# A nanobody against GTP cyclohydrolase 1 type 2 homolog

An arginine stands among glutamates on a largely helical patch of GTP cyclohydrolase 1 type 2 homolog, the target of this nanobody. All structures and binding outcomes here are computer predictions, and none is a laboratory measurement.

Target sequence, possibly a single domain: MAQLSDIIAWCNQTLKAHEFRDYAPNGLQIEGTAEVRKILCAVTASQDAIDAAISAKADLLLVHHGYFWKGEPYPITGMRGNRIKSLIKHDISLVGYHLPLDSHPTLGNNAAIAEILELENIEALDPSERNPIGNIGYLNKPISPQDFKAFLSERLGFDAIHLDAQKTNIQKVGFCTGAAQDFITKAAEQNCDAYISGEVSERTFYEAKELDVHYYACGHHATERYGVQRLAKAISEQFNIEYSYFELNNPI

Starting nanobody: DVQLQESGGGSVQAGGSLTLSCTASGLLVRFRTLGWYRQAPGKERELIATITWDGRTKYKDSVQGRFIITRDNTGDNTKSTVTLQMNRLKPEDTAVYYCNTKNKATLVETWGQGTRVTVSS

Folding the sequences together gives this model.
């Protein structure tokens, strides 16, 4: 059993949350019980994830996608209201880490992708960023764009969408999880052979061809499910508390 | 589903050689890292060699220089054959040898049935 305040302080320090200008609050968003015995982690604080936390008797729901995004209306009504009422009713804390959990070099979503794909010589996708949210890595040997699609699909468990370009071999790979398809321009500036993100836009089709960078959409959910698990495991080890992960088959 | 089947086990005198084979089958198995473990009587399974989809190898110190892991990826994406050439065998190499693969994302492991190797003095 551990104190909620100690867990939050440890996470904020570990992820350097204060160093990020983000689109939602990082850290505690909904306060529940002060004593935490069990964490449920999920990608997104959906009603299904809340229901899973209730069923598991979790005291803390840890997510990558929480609430209170910039531009959301202040009144708490409708779907958002139902989610918040469920958390408060069951005394469950909501804790979210967005960009800090994308960026972290060992616990983060991009670090997990680099490890899962066995990429070497990891560099920042944008070298001007102090805390990069995207990276570049290298395959040990070049492979064809078709084989790379198959490799990504096997490793990430998502049938990757491939937008073709002219290069016949892939070795230098840019990546940024989630909805970062527009960073393909950064990958082109770095002379990447391929760029990986989660989502895809209609315009991405033309950009891949014109910039000569193969684009792979590997799923927003599929590329961002590992950071919360790594963070939950680290919290579990630091504070000797249980954790579990809730998976929902999100096709995006 | 990935399925693994080992073959090539048997009895050999100390100093001899033996070749184990593992046939891996399944969708996109070509891209899996495959490994050999062994379990001596009364001991826990131990990892002794791995080979990645692109041919990178790692060995446990006790077999380094004596065992050679290789991989045949000339088939389609659904089949891969991994070979363990075991040279200068010692009695302490006596064990059941298992082929293994671990999903890099989920960490779920798949095991073969095992093949027995006996090295007599």

That arginine is the target's Arg155. Numbering runs sequentially along each chain, without an antibody scheme. Every swap is in the binder, and each mutant is compared with the working design, the best so far.

## 1. What does p.Lys104Leu do in CDR3?

Result: Predicted affinity is far lower. Lys104 lies against the target's Ile116 and Arg155 and forms a salt bridge with Glu118. Leucine is shorter and entirely nonpolar, perhaps a poor match for these charged surroundings, and the mutant has no reliable placement.

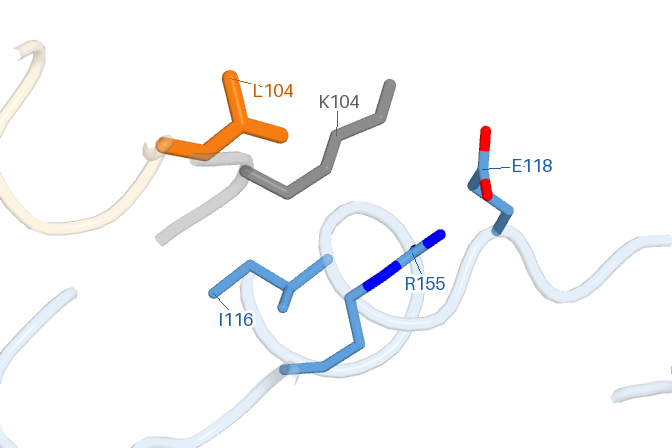
p.Lys104Leu beside Ile116, Glu118 and Arg155, with the old side chain gray, the new one orange and target residues blue. Dashes in these pictures mark polar contacts in a single prediction; the text goes by what most predictions agree on, which may be fewer bonds.

## 2. How does p.Phe31His fare in CDR1?

Result: The modelled interaction gets much weaker. Phe31 rests on the target's Asp147, Ala150 and Phe151, and its backbone hydrogen-bonds to Arg155. Histidine's smaller, polar ring probably covers this partly hydrophobic surface less well, and no dependable pose emerges.

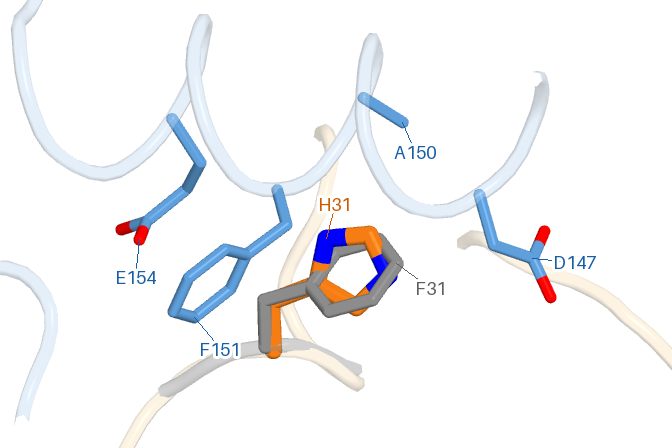
p.Phe31His near the target's Asp147, Ala150, Phe151 and Glu154.

## 3. What follows from p.Arg32Asn in CDR1?

Result: A large predicted loss follows. Arg32 lies along the target's Glu154 and pairs with its charge. Short, neutral asparagine cannot make that salt bridge, which may be why the binder's position becomes uncertain.

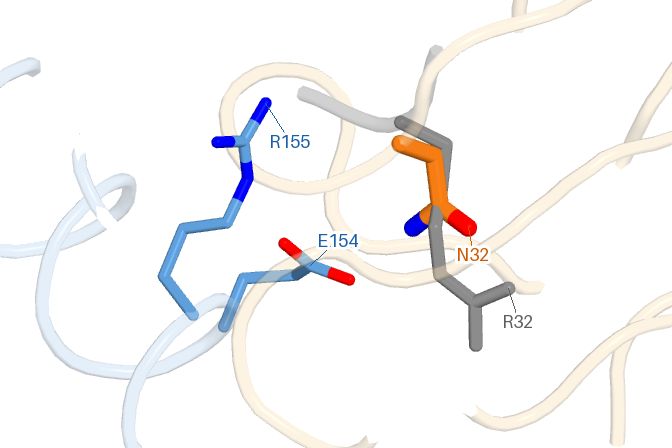
p.Arg32Asn near the target's Glu154 and Arg155.

## 4. What about p.Phe31Asp/p.Arg32Tyr?

Result: This mutant is far less likely to bind, by the model, and finds no convincing pose. Aspartate puts a negative charge where Phe31 meets the target's acidic Asp147, while tyrosine gives up the salt bridge to Glu154. Either could be responsible.

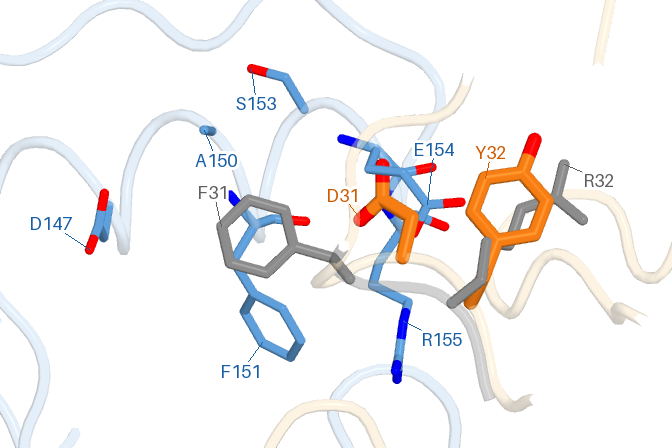
p.Phe31Asp/p.Arg32Tyr along the target's Asp147, Phe151, Glu154 and Arg155.

## 5. How does p.Asp54Ile fare in CDR2?

Result: Predicted affinity falls sharply, and the pose is unresolved. Asp54 touches the target's Lys141 in a loop. Branched, greasy isoleucine may suit this polar spot badly or disturb the CDR2 turn.

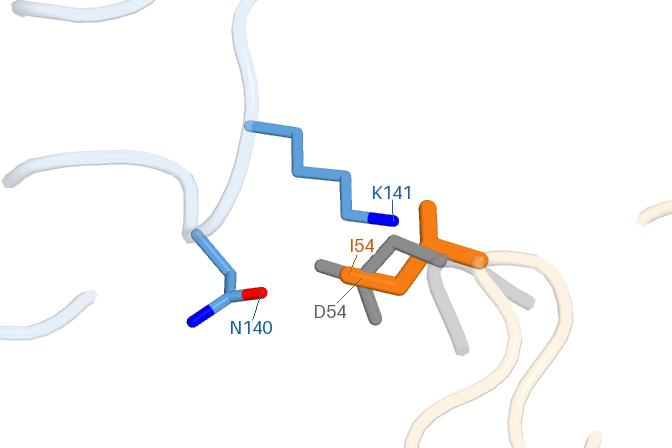
p.Asp54Ile near the target's Asn140 and Lys141.

## 6. What happens with p.Trp53Tyr/p.Lys104Tyr, in CDR2 and CDR3?

Result: The pair brings a large predicted gain and becomes the working design. Tyr53 keeps tryptophan's contact with the target's Phe151 but leaves Ile143. Tyr104 still lies on Ile116 and Arg155, loses the Glu118 salt bridge and adds a backbone hydrogen bond to Tyr226.

Elsewhere, the binder's Thr33 gains a hydrogen bond to Arg155, while its Asp54 leaves Lys141 and nears the like-charged Glu118. A tyrosine ring can lie flat against arginine, which may help, but this mutant cannot apportion the credit.

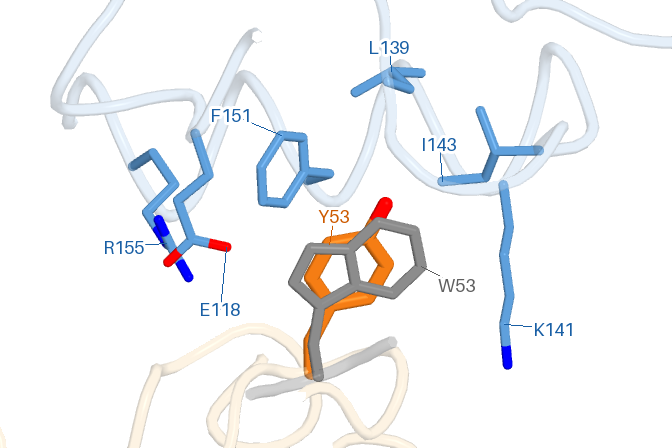
p.Trp53Tyr among the target's Glu118, Ile143, Phe151 and Arg155.

## 7. What does p.Arg56Lys do in CDR2?

Result: The modelled interaction gets stronger, and the swap is kept. In the working design, Arg56 forms salt bridges with the target's Glu118 and Glu120 and touches Asn140. Lysine retains only the Glu120 bridge, while the binder's Ala105 gains a backbone-to-backbone hydrogen bond with Arg155. The slimmer side chain may let the loops settle better.

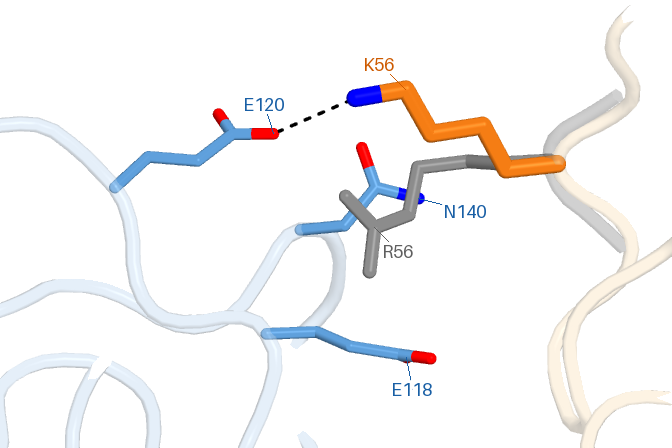
p.Arg56Lys near the target's Glu118, Glu120 and Asn140.

## 8. How does p.Leu28Lys fare in CDR1?

Result: Predicted affinity is much lower. Like leucine, lysine touches the target's Glu154, but no salt bridge forms. The binder's Phe31 loses contact with Glu154, and hydrogen bonds from Asp54 to Asn140 and from Tyr104 to Tyr226 disappear. Leucine may help seat the whole interface.

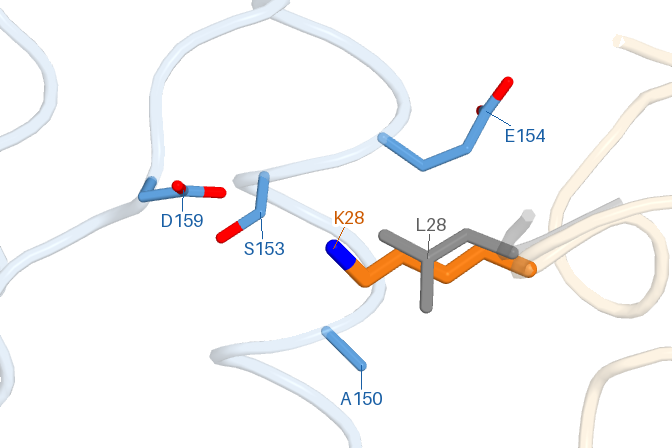
p.Leu28Lys near the target's Ala150, Ser153, Glu154 and Asp159.

## 9. What comes of p.Tyr53Met/p.Ala105Phe?

Result: The model predicts a large loss, with the binder docked differently. Residue 53 moves from the target's Ile143 and Phe151 to Ser153 and Glu154. Phe105 reaches Ile116, Tyr226 and Gln229 but lacks alanine's backbone bond to Arg155. Either the missing ring or the added bulk could drive the move.

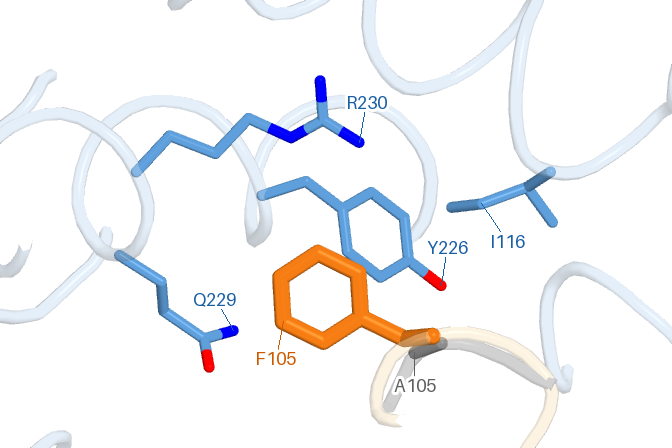
p.Ala105Phe near the target's Ile116, Tyr226, Gln229 and Arg230.

## 10. What does p.Thr33Tyr do in CDR1?

Result: Binding is far less likely, by the model. Thr33 hydrogen-bonds to the target's Glu118 and Arg155. Tyrosine also has a hydroxyl but is probably too large for this space: the binder repositions, and Tyr33 only grazes Glu154.

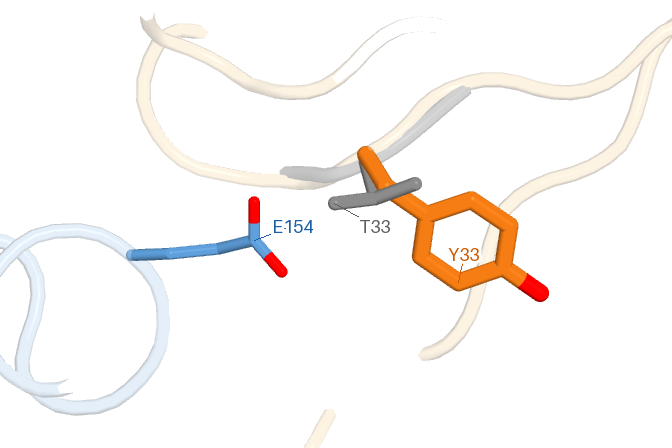
p.Thr33Tyr near the target's Glu154.

## 11. What about the reversion p.Tyr104Lys?

Result: Predicted affinity is lower. Lysine touches the target's Ile116, Glu118 and Arg155, without its original salt bridge or tyrosine's backbone bond to Tyr226. The binder's Thr33 loses its hydrogen bonds, and its Thr52 leaves Glu118. This isolates a contribution from Tyr104, which seems to steady the surrounding network.

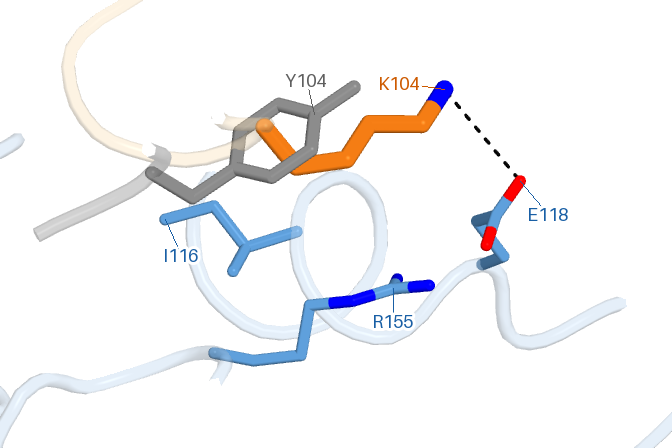
p.Tyr104Lys beside the target's Ile116, Glu118 and Arg155.

## 12. How does p.Phe31Pro/p.Lys56Val fare?

Result: The modelled interaction weakens greatly, with no trustworthy pose. Proline removes the aromatic ring from the target's Phe151 and constrains a backbone that hydrogen-bonds to Arg155. Valine cannot pair with Glu120. The two effects are not separable here.

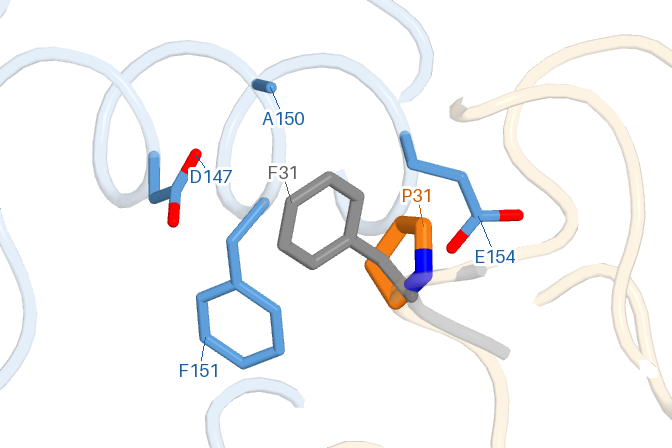
p.Phe31Pro near the target's Asp147, Ala150, Phe151 and Glu154.

## 13. What follows from p.Tyr53Leu?

Result: The predicted loss is large. Tyr53 rests on the target's Ile143 and Phe151, whereas Leu53 meets Glu154 in an altered pose. Hydrophobic character alone appears insufficient to hold this position.

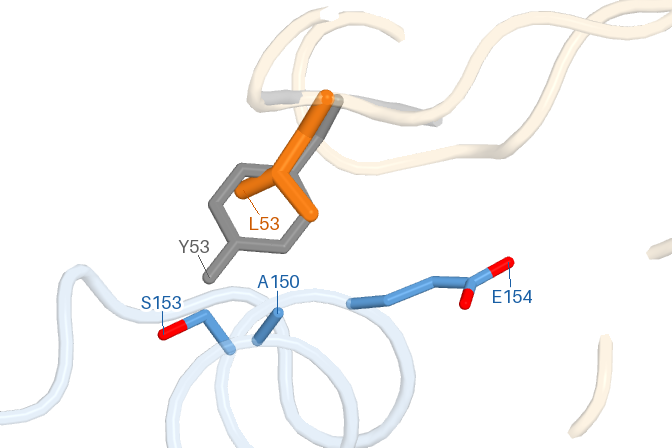
p.Tyr53Leu near the target's Ala150, Ser153 and Glu154.

## 14. What happens with p.Lys56Gln/p.Tyr104Met?

Result: Predicted affinity drops steeply, and the model cannot place the binder with confidence. Glutamine lacks the charge that pairs with the target's Glu120, and methionine replaces the ring lying on Ile116 and Arg155 with a flexible chain. Both may contribute.

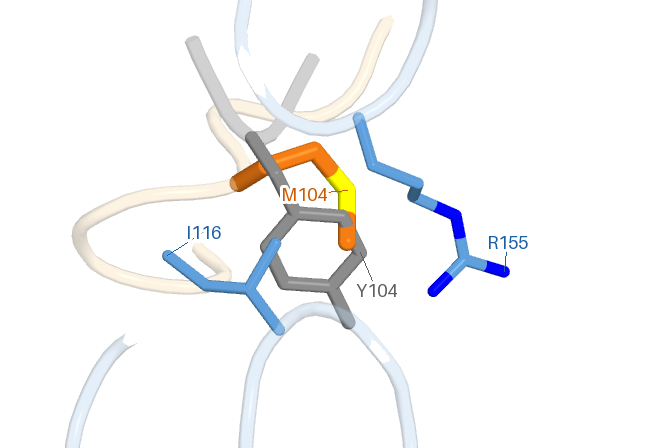
p.Tyr104Met beside the target's Ile116 and Arg155.

## 15. What does p.Arg30Asn/p.Lys56Asn do across CDR1 and CDR2?

Result: The mutant is much less likely to bind, by the model. Salt bridges from Arg30 to the target's Asp147 and from Lys56 to Glu120 vanish. The binder shifts, and neither asparagine keeps a lasting contact. Losing positive charge plausibly hurts on this acidic surface, though each swap's share is unknown.

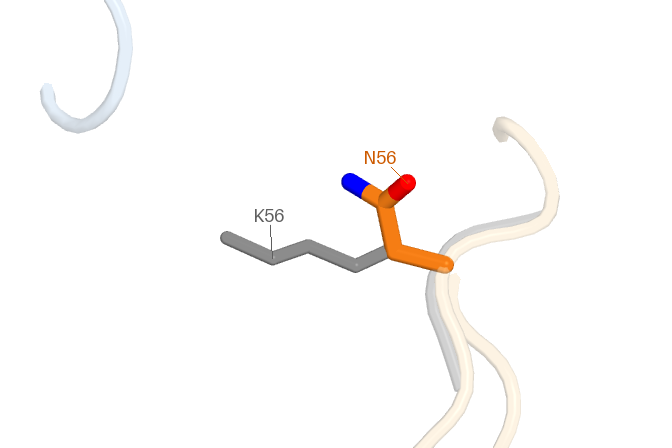
p.Lys56Asn, with no target residue near enough to draw.

## 16. How does p.Thr52Ser fare in CDR2?

Result: Predicted affinity is higher, and Ser52 joins the working design. Threonine merely touches the target's Glu118, while serine hydrogen-bonds to it. The binder's Tyr53 also comes against Glu118, although Ala105 loses its backbone bond to Arg155. Dropping the methyl group probably lets the hydroxyl turn toward the carboxylate.

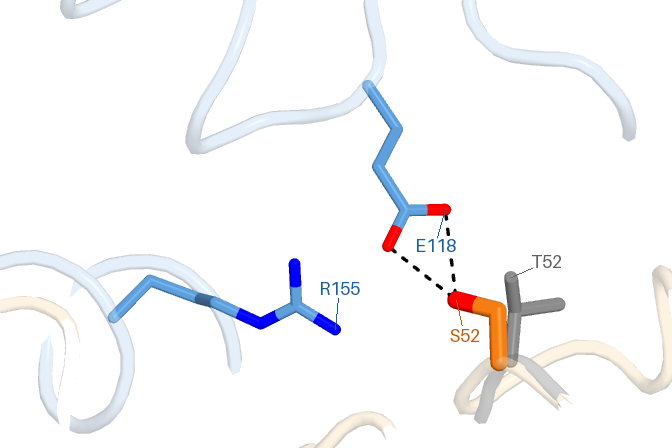
p.Thr52Ser near the target's Glu118 and Arg155.

## 17. What comes of p.Tyr53Phe?

Result: The modelled interaction gets far weaker. Tyr53 lies on the target's Glu118 and Phe151, but Phe53 ends up on Ala150, Ser153 and Glu154 in another pose. Only the hydroxyl differs, and it shows no hydrogen bond to the target, so the contacts leave this unexplained. Tyrosine and the original tryptophan both carry a polar group, which may matter here.

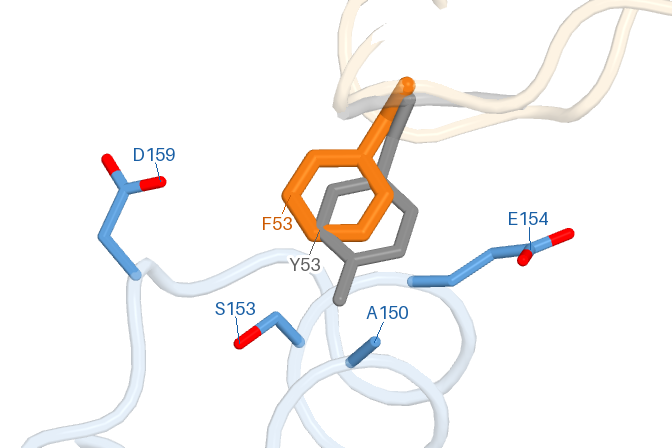
p.Tyr53Phe near the target's Ala150, Ser153, Glu154 and Asp159.

## The final design and what the target wants

The best design is mutant 16, carrying p.Thr52Ser/p.Trp53Tyr/p.Arg56Lys/p.Lys104Tyr. Its predicted affinity is far higher than at the start, and its interface is modelled with confidence.

Final nanobody: DVQLQESGGGSVQAGGSLTLSCTASGLLVRFRTLGWYRQAPGKERELIATISYDGKTKYKDSVQGRFIITRDNTGDNTKSTVTLQMNRLKPEDTAVYYCNTKNYATLVETWGQGTRVTVSS

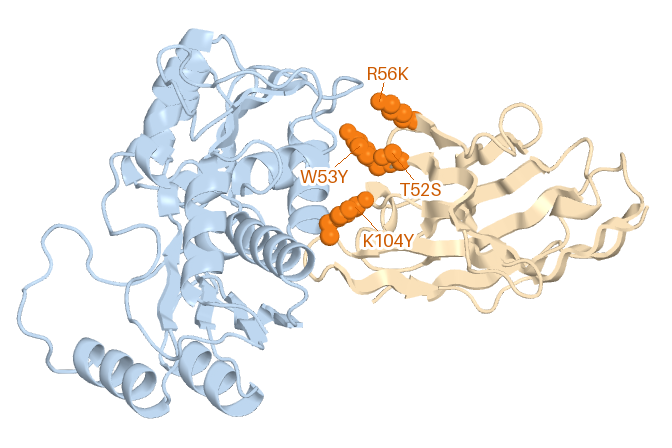
The final complex, with the target pale blue, the binder pale orange and side chains that differ from the start as orange spheres.

The predictions favor aromatic rings at the core: the binder's Phe31 and Tyr53 on the target's Phe151, and Tyr104 on Ile116 and Arg155. Between them they favor small hydroxyl side chains, with Ser52 bonding to Glu118 and Thr33 to both Glu118 and Arg155.

Around this core, the model prefers positive charge that actually forms salt bridges, Arg32 with the target's Glu154 and Lys56 with Glu120. It also prefers Leu28 against Glu154, and Asp54, which hydrogen-bonds to Asn140 and Lys141 despite the nearby Glu118. The case for the binder's Arg30 and Ala105 is weaker, since they change only in paired swaps and neither features in the final interface.

The predictions argue against bulk at binder position 33, lysine at 28, a polar ring at 31, lost charge at 32, and purely nonpolar side chains at 53, 54 or 104.